Side-chain swaps in a minibinder against a Devosia SRPBCC family protein

The target is an SRPBCC family protein, or possibly one domain of it, from an unclassified Devosia.

Target sequence: MLRAHTLTIAIRRPAAEVYRFLVDPDNFGDWLQLGIAERRVEMGRPQLLFDMPEGRVRVELTAENSHFVLDYAVWFGTQLQRLVGVRVLANGDSCVLVHTAMQQPGVTTEAFDSEQAWLETDLLVLKSLLES

Starting minibinder sequence: MRFRVGRAKVLNKGNVKLSKDILSKILKIIEYYQEKYKGERVMIYVIIFKLENGDIVVAIRVYKANGEREQYIFRFKR

Predicted structure:
């Protein structure tokens, strides 16, 4: 069975503020630390293109919505590399960001686990940025 | 704040204040990783941020041409 891994982080900012930051395509690459990227946003469906040393990576985002959902998928060519559910959940004047990744066929468990550790650092960076 | 040190791109998230001593150590770390990957086709990012307890974290991220990614974490007490 392929793995699923959930990361959470508490952010001392209102959920709507955090969601508005994250859903902005100009901020997406910053909080996920996807490297140097040339971004393209196509009308009606946010997609981001990143030129990585291994080749071009495409990120599909969920369009802005009233449920604070920001699910995303990462593609390398026709290969789905990362599939992630993202929720921003209100907790009074603060929130919890929930990030659940599903291991994809062709991704080793070792690579998947290493990526989750890396993403944990990304969430700490995001918290530091938003709370500053 | 974004700037370059040699081939490394430095991202100082939240404009963390760095003492002269900590900055010197960070620069030595950056120089080490630039030399370690000399001649290799990699991207090197340096992310600087602060934990809740005030400790400063430096994450060295290396993106390799084969798709492999490496991260090295350094933590400095305030």
């Amino acid at each position: 069975m392929l793995r699923a891994h959930t990361l959470t982080i508490a952010i001392r900012r209102p959920a709507a503020e955090v969601y508005r930051f994250l859903v902005d395509p100009d901020n997406f690459g910053d909080w996920l630390q996807l490297g140097i990227a040339e971004r393209r946003v196509e009308m009606g469906r946010p997609q981001l293109l990143f030129d990585m040393p291994e080749g071009r990576v495409r990120v599909e985002l969920t369009a802005e919505n009233s449920h604070f959902v920001l699910d995303y998928a990462v593609w390398f060519g026709t290969q789905l590399q990362r599939l992630v559910g993202v929720r921003v959940l209100a907790n009074g004047d603060s929130c919890v960001l929930v990030h659940t990744a599903m291991q994809q066929p062709g991704v080793t468990t070792e690579a998947f686990d290493s990526e989750q550790a890396w993403l944990e650092t990304d969430l700490l960076v995001l918290k530091s940025l938003l709370e500053s | 704040m974004r700037f370059r040190v040699g081939r490394a791109k430095v991202l100082n998230k939240g404009n963390v204040k760095l003492s002269k001593d900590i900055l010197s150590k960070i620069l030595k770390i950056i120089e080490y990783y630039q030399e370690k990957y000399k001649g290799e086709r990699v991207m090197i990012y340096v992310i600087i941020f602060k934990l809740e307890n005030g400790d400063i974290v430096v994450a060295i991220r290396v993106y390799k041409a084969n798709g492999e990614r490496e991260q090295y974490i350094f933590r400095f007490k305030r």

The site comprises a helical stretch of the target from Trp118 to Leu129 and neighbouring segments around Gln33 and Pro53. It mixes hydrophobic surface with acidic residues, including Asp30, Glu54 and Asp122, and the binder meets it with strands and loops. All structures and binding effects described here are computed, and only experiments could confirm them. Each variant introduces swaps into the current lead, initially the starting design, and is compared with it.

1. Arg41Trp + Phe49Gln makes predicted binding much weaker. In the lead, the binder's loop residue Arg41 hydrogen-bonds to the backbone of target Pro53, while Phe49, on strand 3, rests against target Thr121, Leu124, Val125 and Ser128. The variant cannot be placed reliably, so its contacts are unknown. Polar glutamine probably suits that largely hydrophobic patch poorly, although either swap could be responsible.

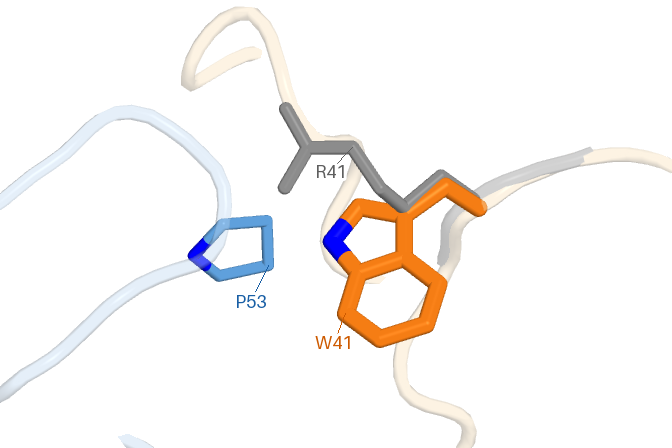
Arg41Trp near target Pro53, with the variant laid onto the earlier pose and the old side chain in gray, the new one in orange and the target in blue. In every panel, a dashed line is a polar contact in that particular model; only those that persist from model to model count as bonds in the text.

2. With Ile47Phe + Arg61Gln, predicted affinity decreases sharply. Binder Ile47, on strand 3, lies against target Gln33 and Val125. Arg61, on strand 4, forms a salt bridge with target Asp122, packs against Trp118 and hydrogen-bonds to its backbone. Again no dependable pose emerges. Glutamine lacks the charge for the bridge, and phenylalanine may crowd its neighbours.

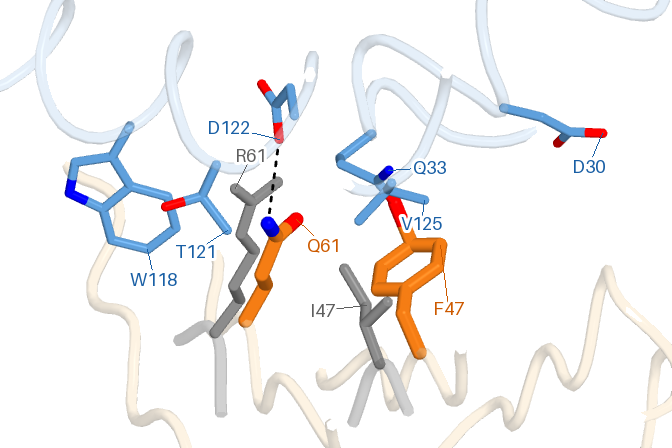
Ile47Phe and Arg61Gln with target Gln33, Trp118, Asp122 and Val125.

3. Lys64Leu is predicted to stabilize the complex. The lysine, on strand 4, only grazes target Pro53 and Glu54, and the leucine makes no persistent contact. Binder Ile47 also loses its packing against target Val125. These contacts do not explain the gain, which may arise within the binder. This variant becomes the current lead.

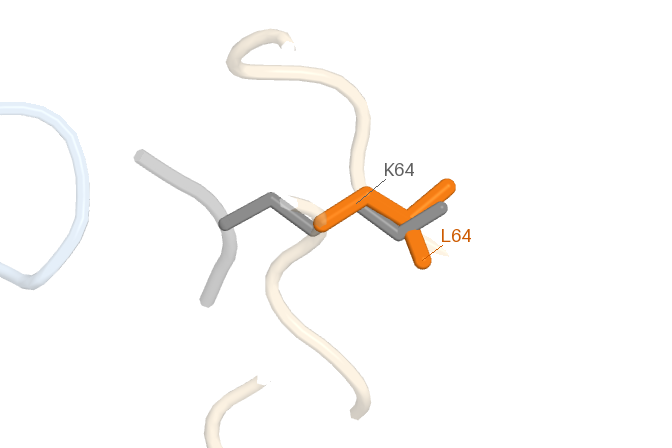
Lys64Leu, with no target residue close enough to be drawn.

4. Predicted binding is weaker with Tyr45Phe + Leu51Met, both on strand 3. Tyr45 merely brushes target Pro53, whereas Phe45 packs against target Leu34. Met51 reaches target Leu124, where the leucine had no lasting contact. The added hydrophobic contacts leave the decline unexplained, and the lead is retained.

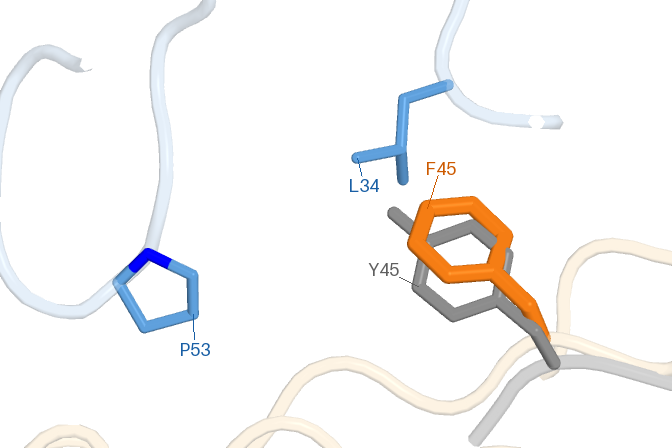
Tyr45Phe beside target Leu34 and Pro53.

5. Arg61Ser + Glu70Trp is predicted to destabilize the complex greatly. The short serine hydrogen-bonds to target Gln33, abandoning the arginine's contacts with Trp118 and Asp122. Position 70, on strand 5, scarcely reaches target Trp118 with either side chain. The binder shifts, and its Lys13 loses polar contacts with target Asp30 and Gln33, while its Tyr45 gains contacts there. Losing the anchor at position 61 is a plausible cause, though it is not isolated.

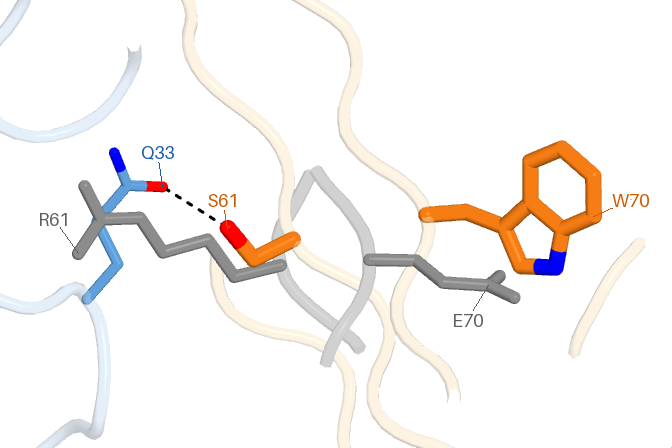
Arg61Ser and Glu70Trp with target Gln33, the old binder laid onto the new pose.

6. For Lys13Asp + Lys50Leu, predicted affinity decreases steeply. In the current lead, loop residue Lys13 forms a salt bridge with target Asp30, hydrogen-bonds to that residue's backbone and to Gln33, and lies against Val125 and Leu129. Aspartate keeps only faint contact with the last two and may be repelled by Asp30. Leu50 preserves the binder's backbone hydrogen bond to target Ser128, but nearby binder Glu52 loses a salt bridge with target Arg12.

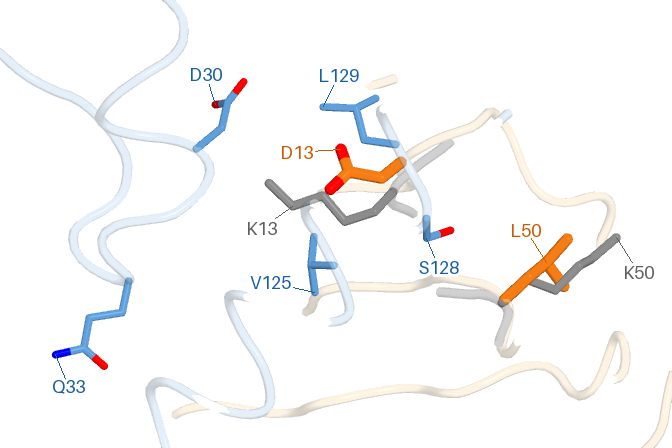
Lys13Asp and Lys50Leu with target Asp30, Gln33, Val125, Ser128 and Leu129.

7. Lys13Glu gives weaker predicted binding. The glutamate loses the lysine's polar contacts and only skims target Leu129, although binder Ile47 regains target Val125. This single swap supports the inference that negative charge is unsuitable so near the target's Asp30.

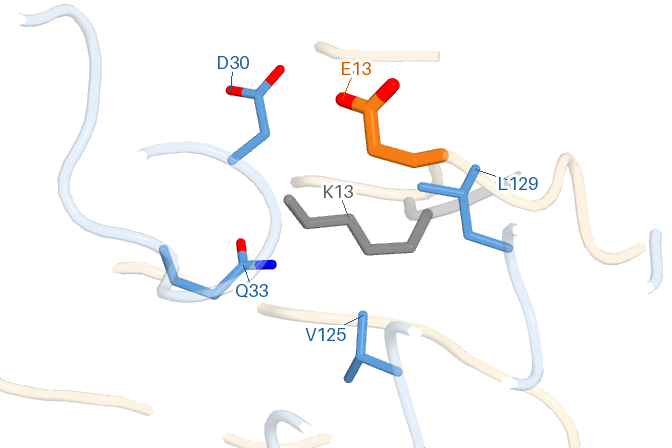
Lys13Glu with target Asp30, Gln33, Val125 and Leu129.

8. Predicted affinity increases with Arg61Lys + Ile73Leu. Lysine preserves the salt bridge with target Asp122 and the interactions with Trp118, and adds packing against Thr121. Position 73, on strand 5, remains at the fringe of target Thr121. Elsewhere, binder Tyr45, Ile47 and Ala65 gain packing against target Gln33, Val125 and Pro53, respectively, while binder Lys13 loses its hydrogen bond to Gln33. The slimmer cation may fit more closely, but neither swap can be credited alone. Both are carried forward.

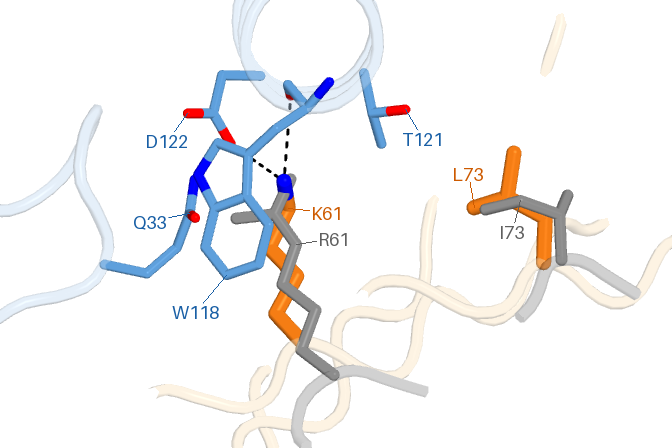
Arg61Lys and Ile73Leu with target Gln33, Trp118, Thr121 and Asp122.

9. Lys13Asn + Tyr45Arg makes predicted binding stronger. Asn13 gives up the salt bridge with target Asp30, instead hydrogen-bonding to the backbone of Val125 and packing against Leu129. Arg45 keeps the tyrosine's packing against target Gln33, loses Leu34 and adds a hydrogen bond to the Gln33 backbone. Binder Val46 also bonds to that residue through its own backbone. Positive charge thus appears dispensable at position 13, at least in this combination, which becomes the current lead.

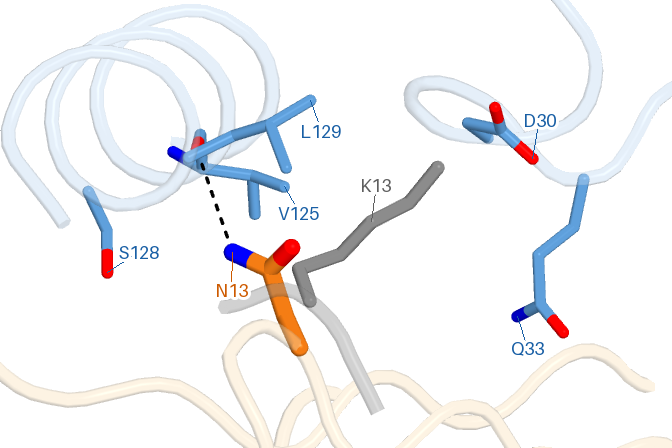
Lys13Asn with target Asp30, Gln33, Val125, Ser128 and Leu129.

10. Arg2Tyr is predicted to destabilize the complex. On strand 1, the arginine's salt bridge with target Asp30 gives way to a glancing contact. Binder Val46 loses its hydrogen bond to target Gln33, and binder Ala65 leaves target Pro53. A bulky, neutral ring may be poorly accommodated beside this acidic residue.

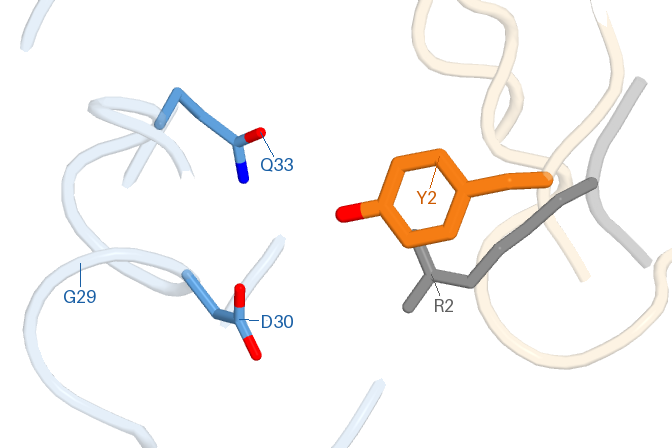
Arg2Tyr near target Gly29, Asp30 and Gln33.

11. Arg45Ile leaves predicted affinity about the same, and the lead is kept. Isoleucine still packs against target Gln33, but the hydrogen bonds to it from binder positions 45 and 46 disappear, as does the packing of binder Lys61 against target Thr121. These interactions apparently contribute little, or isoleucine compensates for them.

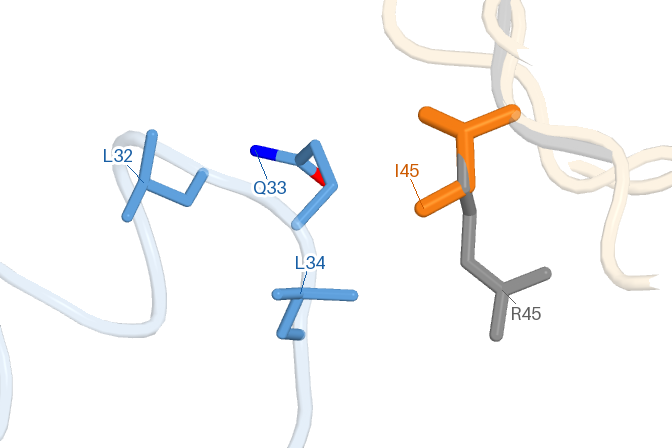
Arg45Ile beside target Leu32, Gln33 and Leu34.

12. With Arg41Phe + Phe49Gln, predicted binding is far weaker. The swaps remove the arginine that packs and hydrogen-bonds at target Pro53 and the ring that covers target Thr121, Leu124, Val125 and Ser128. No reliable pose results. Phe49Gln is shared with variant 1, but both variants also make position 41 aromatic, so the causes remain entangled.

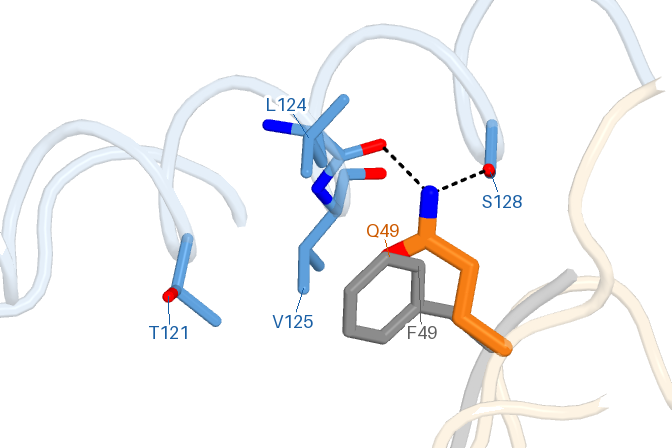
Phe49Gln with target Thr121, Leu124, Val125 and Ser128.

13. Predicted binding is essentially unchanged by Arg2Ser + Leu11Asn, which is not carried forward. Ser2 forfeits the salt bridge with target Asp30 and only brushes Gln33. Asn11, on strand 2, keeps the leucine's packing against target Gln33 and adds a hydrogen bond to the Asp30 backbone. Either this bond offsets the lost bridge, or the tyrosine in variant 10 suffered mainly from its bulk.

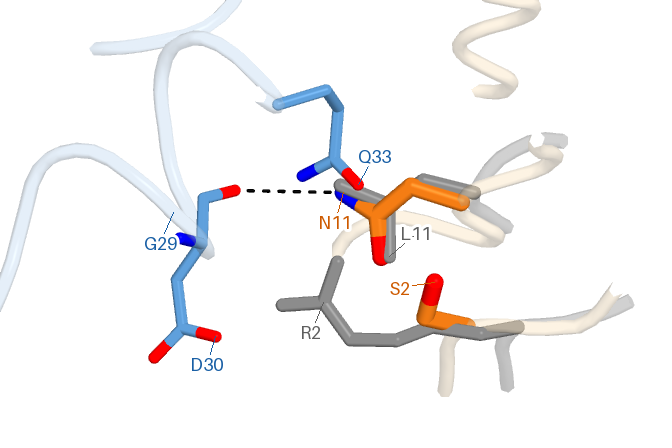
Arg2Ser and Leu11Asn near target Gly29, Asp30 and Gln33.

14. Arg69Asn causes a large decrease in predicted affinity. This strand 5 position still packs against target Trp118, but its salt bridge with Glu54 is gone. Farther away, binder Leu11 loses contact with target Gln33, and binder Asn13 moves its hydrogen bonding from target Val125 to Ser128. A long, positive side chain here probably helps hold the whole binder in register.

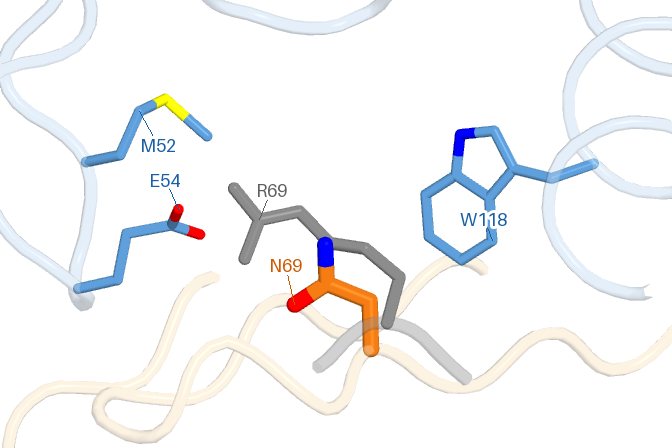
Arg69Asn with target Met52, Glu54 and Trp118.

15. Met43Leu + Lys61Val is predicted to destabilize the complex severely. On strand 3, leucine retains the methionine's packing against target Met52 and Pro53. Valine, however, loses the lysine's contacts with target Trp118, Thr121 and Asp122, and only grazes Gln33. Binder Arg69 picks up a salt bridge with Asp122 without rescuing the variant. The contacts point to position 61 as the likelier cause.

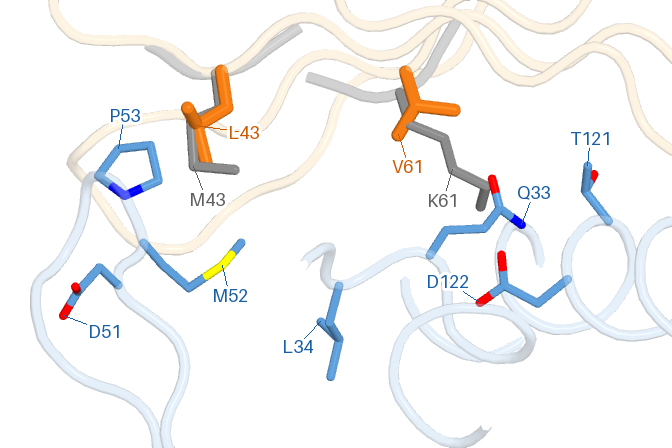
Met43Leu and Lys61Val with target Gln33, Met52, Pro53, Thr121 and Asp122.

16. Under Asn13Trp, predicted affinity decreases. The indole spreads across target Asp30, Val125 and Leu129 but loses the hydrogen bond to the Val125 backbone. Binder contacts around target Gln33 also rearrange, with Leu11 and Val46 letting go. The extra bulk may disturb the fit more than its packing helps.

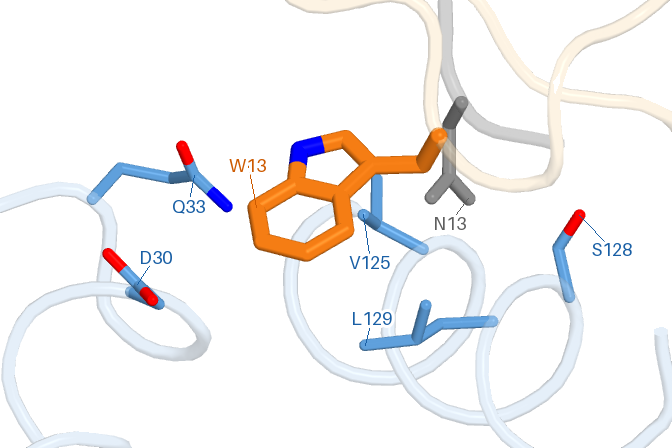
Asn13Trp with target Asp30, Gln33, Val125, Ser128 and Leu129.

17. Arg2Lys makes no appreciable difference to predicted binding, so the lead stands. Lysine maintains the salt bridge with target Asp30 and also packs against it, while binder Lys9 and Asn13 gain hydrogen bonds to target Gln33 and Ser128, respectively. The two cations appear interchangeable here.

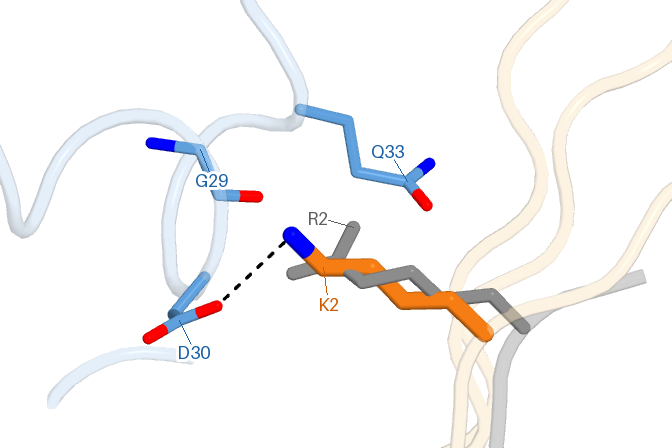
Arg2Lys near target Gly29, Asp30 and Gln33.

18. Predicted binding is much weaker for Val10Ala + Lys61Phe. Shortening position 10, on strand 2, removes only a marginal contact with target Gln33. Phe61 packs against target Thr121 but loses the lysine's interactions with Trp118 and Asp122. As in the other variants with an uncharged residue at 61, the missing cation is the probable cause, though a second swap always accompanies it.

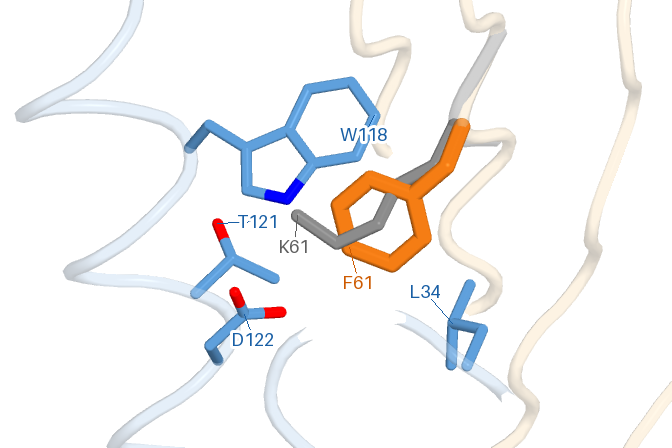
Lys61Phe with target Leu34, Trp118, Thr121 and Asp122.

The best design overall is variant 9, which carries Lys13Asn + Tyr45Arg + Lys61Lys's predecessor swap Arg61Lys + Lys64Leu + Ile73Leu. Its predicted binding is far stronger than that of the starting design, and its interface is modelled with confidence.

Final minibinder sequence: MRFRVGRAKVLNNGNVKLSKDILSKILKIIEYYQEKYKGERVMIRVIIFKLENGDIVVAIKVYLANGEREQYLFRFKR

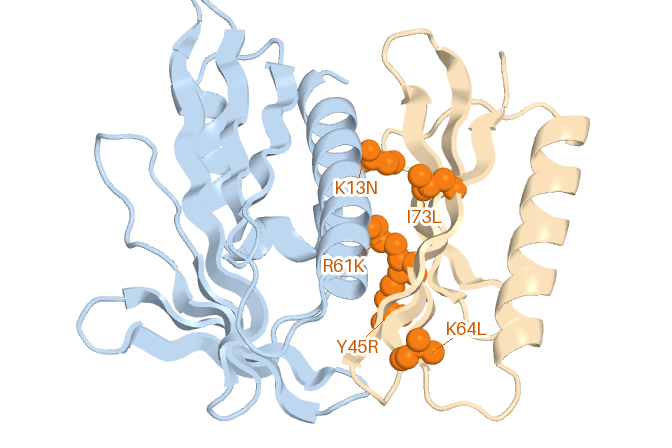
The final complex, with the target in pale blue, the binder in pale orange and side chains that differ from the start as orange spheres.

Against this target, the predictions favor long cations flanking its Trp118: arginine at binder position 69, paired with target Glu54, and lysine or arginine at 61, paired with target Asp122. They also favor keeping binder Phe49 on the patch around target Leu124 and Val125, and binder Arg41 at target Pro53, although these two are only changed together. Binder Tyr63 and Gln71 add packing against target Trp118, but no swap tests them.

At the margins, the predictions favor asparagine or lysine at binder position 13 and leucine at 64. Position 45 accepts arginine or isoleucine, and position 2 accepts either cation, or serine alongside Asn11. The changes to avoid are uncharged residues at 61 or 69, an aromatic at 41 combined with glutamine at 49, acids or tryptophan at 13, and tyrosine at 2.